Researcher: The target is an MPN domain-containing protein from Bacillaceae: MFRELRVPLNPDAGAAAAVNQKFDFYNKNVVYINRSVLNEIINHCREDLPYEACGLLSGQHGRNEMMWKIRSTEKSPTSFAMDMKQVSAALSGMKKLSQTMTGMYHSHPSAAPLPSRDDIRNFHDPAAAYFIISFANRKTSVKCFKIIDHKAFQVKFEVIR

The starting design is a 63-residue minibinder: STDEERRRFFERMLVVNRDAKEQGRRDYLRAVRDGADNVEEKREALQRRADNYQATKDILKAM

Where do they meet?

Modeller: All structures and outcomes here are computed, not measured. On binder helix 1, F9, F10 and M13 cover a hydrophobic patch formed by target M82, M84, V87, L91 and M101. On helix 2, N52 hydrogen-bonds to the backbone of target M82 and M84. Binder D3 and R49 form salt bridges with target K95 and E74, respectively.

Researcher: What does A to R at position 45 do? This helix 2 alanine has no lasting target contact.

Modeller: Predicted affinity rises, and the variant becomes the baseline. R45 forms a salt bridge with target E74, so the gain probably comes from bringing positive charge to that acidic loop residue.

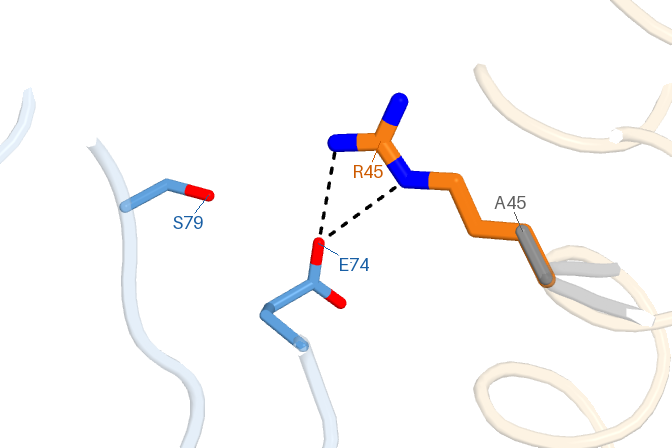
A to R at position 45 near target E74 and S79, with the old side chain gray, the new one orange and target residues blue. Each close-up shows one of several predicted models, with close polar atoms joined by dashes; the discussion ignores those that don't recur across predictions.

Researcher: And V to Y at position 16, where helix 1 rests against target N122?

Modeller: Predicted affinity falls sharply, so valine stays. Tyrosine still touches N122, and the contacts alone don't explain the loss. The ring may be too bulky here.

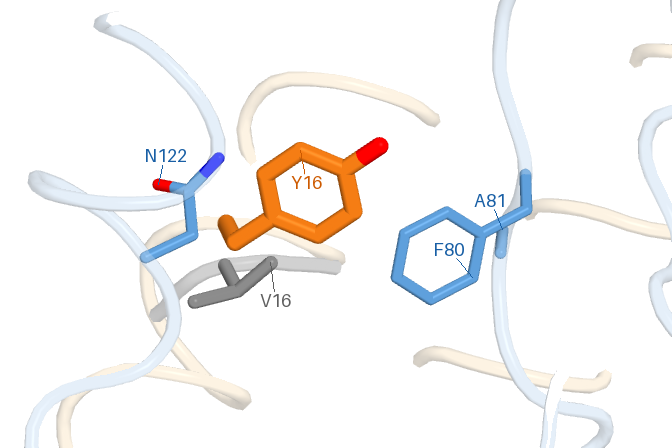
V to Y at position 16, with target F80, A81 and N122.

Researcher: What about E to R at position 5 with K to E at position 42? Neither original residue holds a target contact.

Modeller: The pair raises predicted affinity and joins the baseline. R5 hydrogen-bonds to the target M101 backbone and forms a salt bridge with D125, while binder E42 remains unengaged. R5 is the likelier contributor, though the substitutions aren't separated.

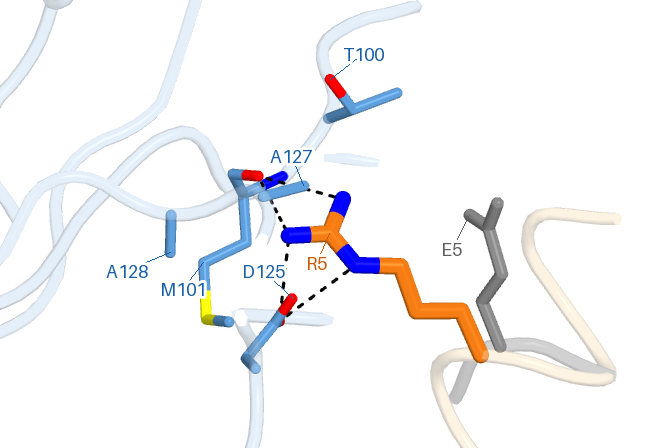
E to R at position 5, with target M101 and D125.

Researcher: Suppose R to E at position 5 comes with T to L at position 56. The arginine engages target M101 and D125, and the threonine touches M84.

Modeller: There is a large fall in predicted affinity, and neither is kept. L56 still touches target M84, but E5 loses the arginine's contacts. That loss plausibly matters, although leucine could share the blame.

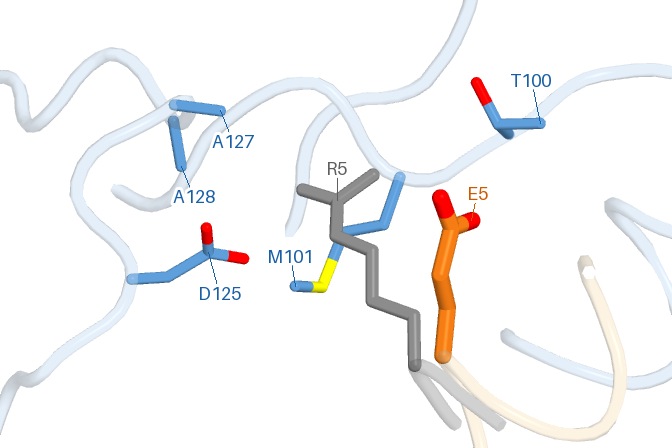
R to E at position 5, with target M101 and D125.

Researcher: How about R to Y at position 5 with F to T at position 9? Alongside that same arginine, F9 lies against target V87 and M101.

Modeller: Predicted affinity falls steeply, so the baseline stands. The binder shifts: Y5 meets target Y26, D125 and P126, while T9 touches F123 and bonds to the H124 backbone. Binder R12 gains contact with target N122 but approaches positively charged R121. These contacts apparently cannot replace the arginine and the aromatic packing.

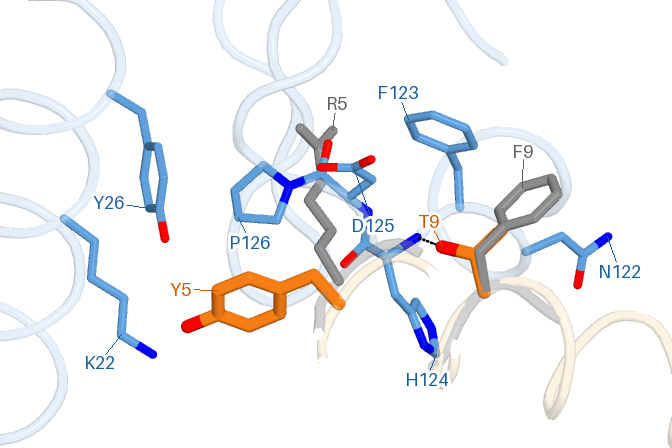
R to Y at position 5 and F to T at position 9, with the old binder overlaid on the new pose near target Y26, F123, H124 and D125.

Researcher: What happens with N to I at position 52? The asparagine bonds to the backbone of target M82 and M84.

Modeller: It lowers predicted affinity greatly and is dropped. I52 touches target T73 instead, and binder A55 loses target K85. Isoleucine's side chain cannot hydrogen-bond, which probably leaves that backbone without a partner.

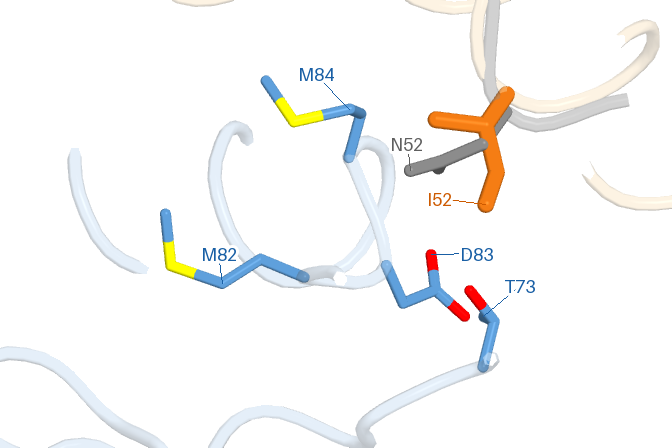
N to I at position 52, with target T73, M82 and M84.

Researcher: Take R to N at position 12 with R to Y at position 49. R12 leans on target H124, and R49 pairs with target E74.

Modeller: Predicted affinity falls, so both arginines stay. N12 bonds to the target N122 backbone, while Y49 touches and hydrogen-bonds to E74. Losing the salt bridge may be the cost, but neither substitution is isolated.

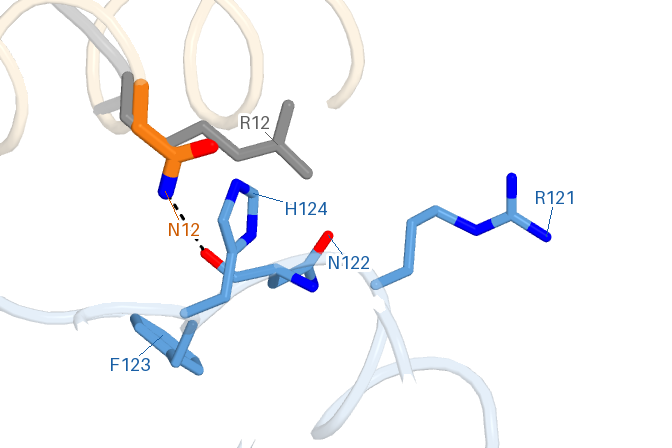
R to N at position 12, with target N122 and H124.

Researcher: And R to N at position 6? In the baseline, this helix 1 arginine only grazes target L91 and S92.

Modeller: Predicted affinity rises, and N6 is carried forward. It settles against target L91, suggesting that a shorter, neutral side chain fits better beside this hydrophobic residue.

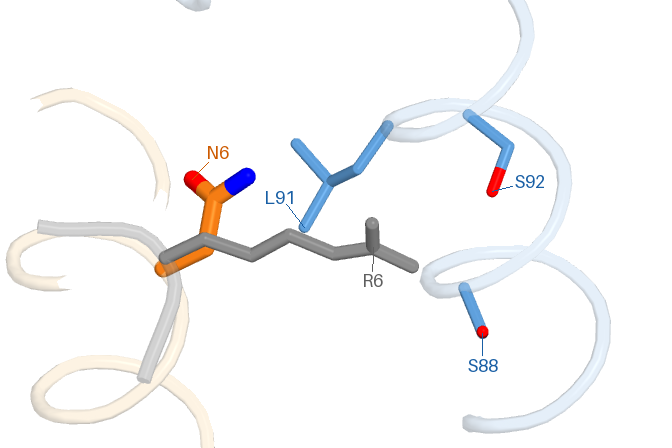
R to N at position 6, with target S88, L91 and S92.

Researcher: What of M to Q at position 13 with R to E at position 45? M13 contacts target M84, and R45 by now only brushes E74.

Modeller: This variant lowers predicted affinity and is set aside. Q13 keeps target M84 and bonds to the N122 backbone, while binder F9 loses target V87. E45 sits near target E74, so repulsion between like charges is a plausible cause.

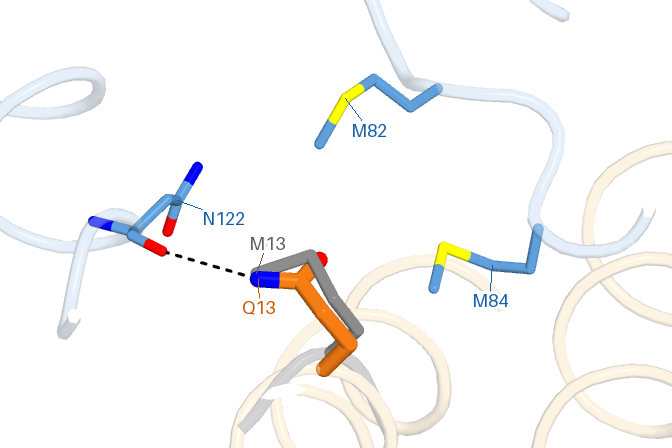
M to Q at position 13, with target M82, M84 and N122.

Researcher: How does N to G at position 17 fare? The asparagine just skims target M84.

Modeller: Predicted affinity is about the same, and N17 stays. Glycine makes no stable contact, so the original touch seems to contribute little.

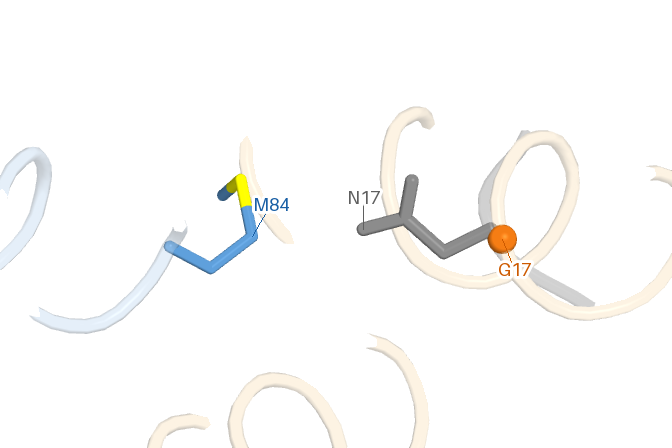
N to G at position 17, with target M84.

Researcher: And N to D at position 6, where the asparagine rests on target L91?

Modeller: Predicted affinity holds level, so N6 remains. D6 forms a salt bridge with target K95, but binder F9 loses target M101. The gain and loss may cancel.

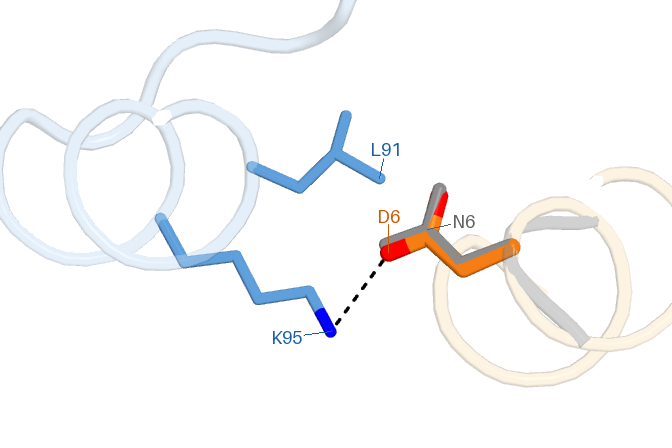
N to D at position 6, with target L91 and K95.

Researcher: Consider M to L at position 13 with V to G at position 16. The originals touch target M84 and N122, respectively.

Modeller: Predicted affinity falls, and neither is adopted. L13 reaches target M82 and M84, and binder T56 gains M84, but G16 scarcely meets N122 and binder F9 loses V87. Glycine removes packing and tends to destabilize helices, making it a suspect, though leucine isn't cleared.

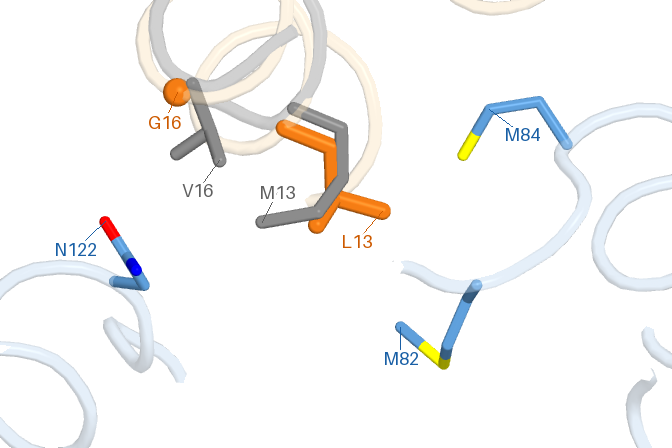
M to L at position 13 and V to G at position 16, with target M82, M84 and N122.

Researcher: What about R to K at position 12, which lies against target H124?

Modeller: There is no appreciable change in predicted affinity, and R12 stays. Lysine keeps the H124 contact and bonds to its backbone, while binder F9 loses target V87. The long, positive side chains appear interchangeable.

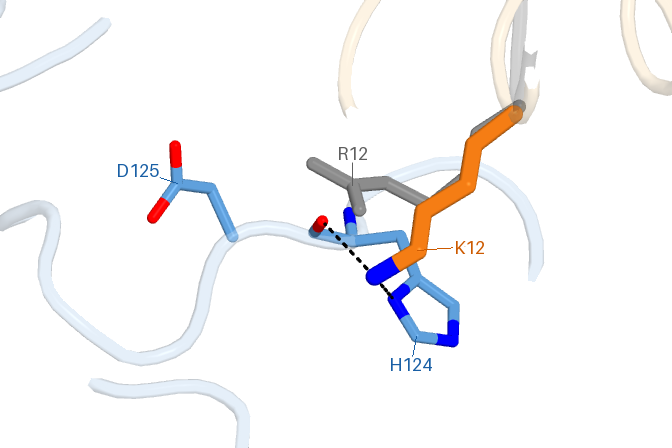
R to K at position 12, with target H124 and D125.

Researcher: And R to A at position 8 with M to Q at position 13? R8 has no persistent contact, while M13 sits on target M84.

Modeller: Predicted affinity hardly moves, leaving the baseline in place. Q13 again touches target M84 and bonds to the N122 backbone, and binder F9 again loses V87. Since glutamine is tolerated here, E45 looks the likelier cause of the earlier fall.

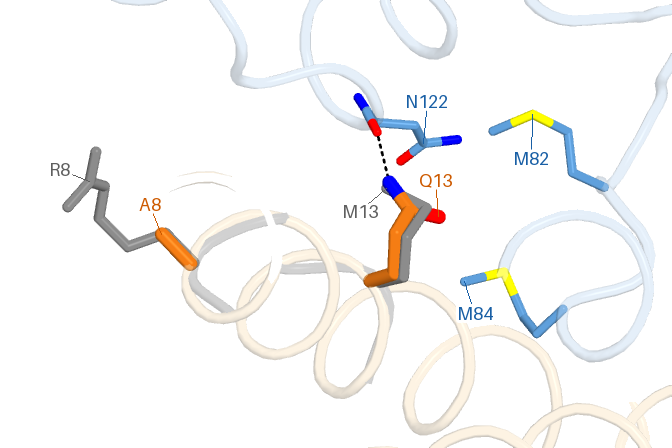
M to Q at position 13 and R to A at position 8, with target M82, M84 and N122.

Researcher: What does N to V at position 52 do, replacing the amide bonded to target M82 and M84?

Modeller: It lowers predicted affinity, so N52 is retained. Like isoleucine, valine touches target T73 and loses the backbone hydrogen bonds. Binder T56 gains target M84, apparently too little to compensate.

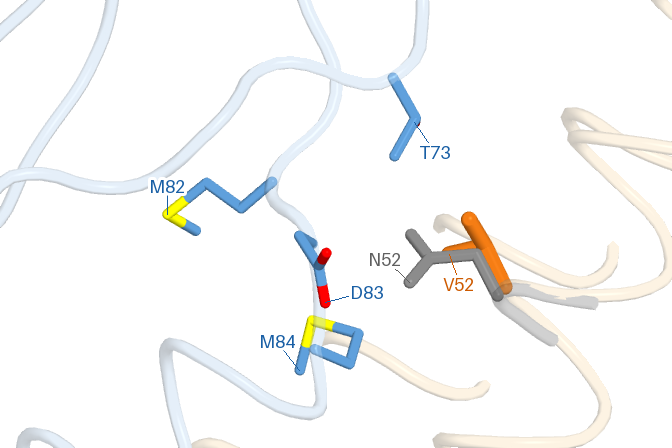
N to V at position 52, with target T73, M82 and M84.

Researcher: And A to S at position 62, a helix 2 residue with no settled target contact?

Modeller: Predicted affinity is essentially unchanged, and alanine stays. Serine finds no partner either, presumably because this position lies outside the interface.

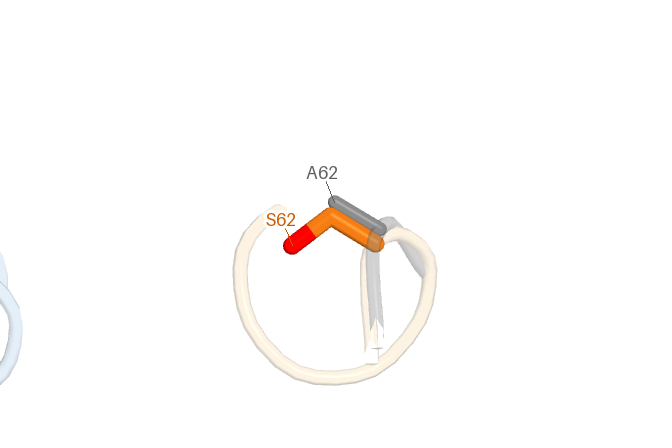
A to S at position 62, with no target residue close enough to draw.

Researcher: How about F to H at position 10? The phenylalanine spans target M84, V87, S88 and L91.

Modeller: Predicted affinity stays about level, and F10 is kept. Histidine retains only M84, but binder R12 gains a bond to the target R121 backbone and binder T56 meets M84. Those additions may offset the lost packing.

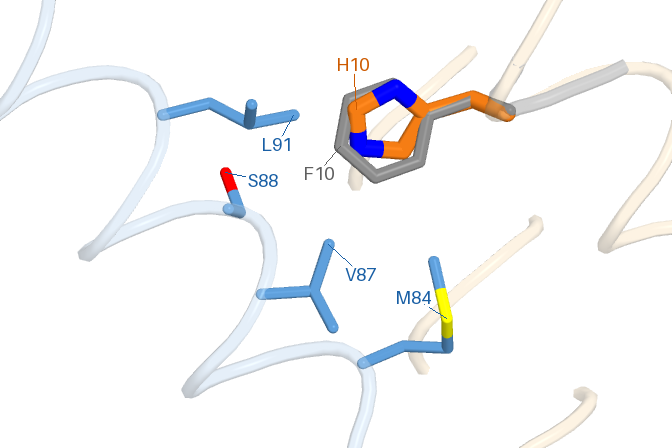
F to H at position 10, with target M84, V87, S88 and L91.

Researcher: And R to L at position 12, the arginine resting on target H124?

Modeller: The variant has much the same predicted affinity and isn't adopted. Leucine also lies against H124, suggesting that positive charge is dispensable here. That makes losing R49 the likelier problem in the earlier pair.

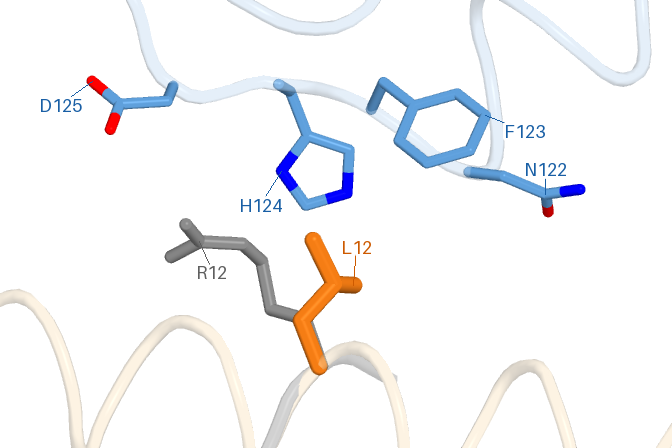
R to L at position 12, with target N122, F123, H124 and D125.

Researcher: Which design is best overall?

Modeller: It combines E to R at position 5, R to N at position 6, K to E at position 42 and A to R at position 45, with predicted affinity far above the start. Its sequence is: STDERNRRFFERMLVVNRDAKEQGRRDYLRAVRDGADNVEEERERLQRRADNYQATKDILKAM

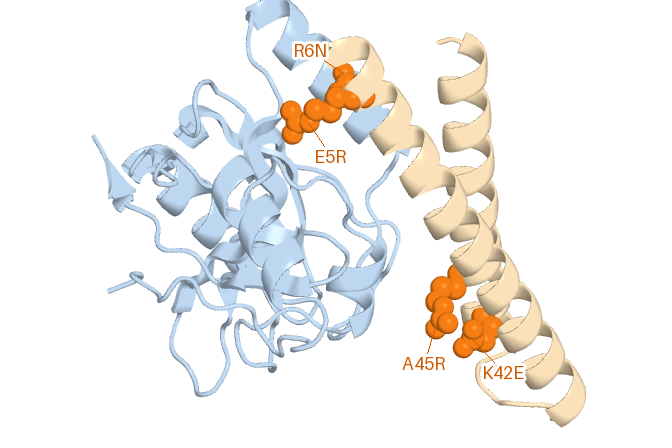
The final complex, with the target pale blue, the binder pale orange and side chains that differ from the start as orange spheres.

Researcher: So what does this target want from a binder?

Modeller: The predictions favor covering the patch around target M84, V87, L91 and M101 with hydrophobic binder residues F9, F10, M13 and I59, although H10 and Q13 can be tolerated. The clearest polar preference is binder N52, whose amide bonds to the target backbone. Around that core, they favor R5 toward target D125 and M101, R49 and the more loosely engaged R45 near target E74, and a short residue such as N6 beside target L91. Binder D3 pairs with target K95, but its contribution is untested.

They favor keeping compact valine at binder position 16, while positions 12, 17 and 62 allow some variation. They disfavor branched hydrophobic residues at 52 and tyrosine at 16. Less certainly, because those substitutions come in pairs, they also disfavor glycine at 16, negative charge near target E74, and giving up binder R5, F9 or R49.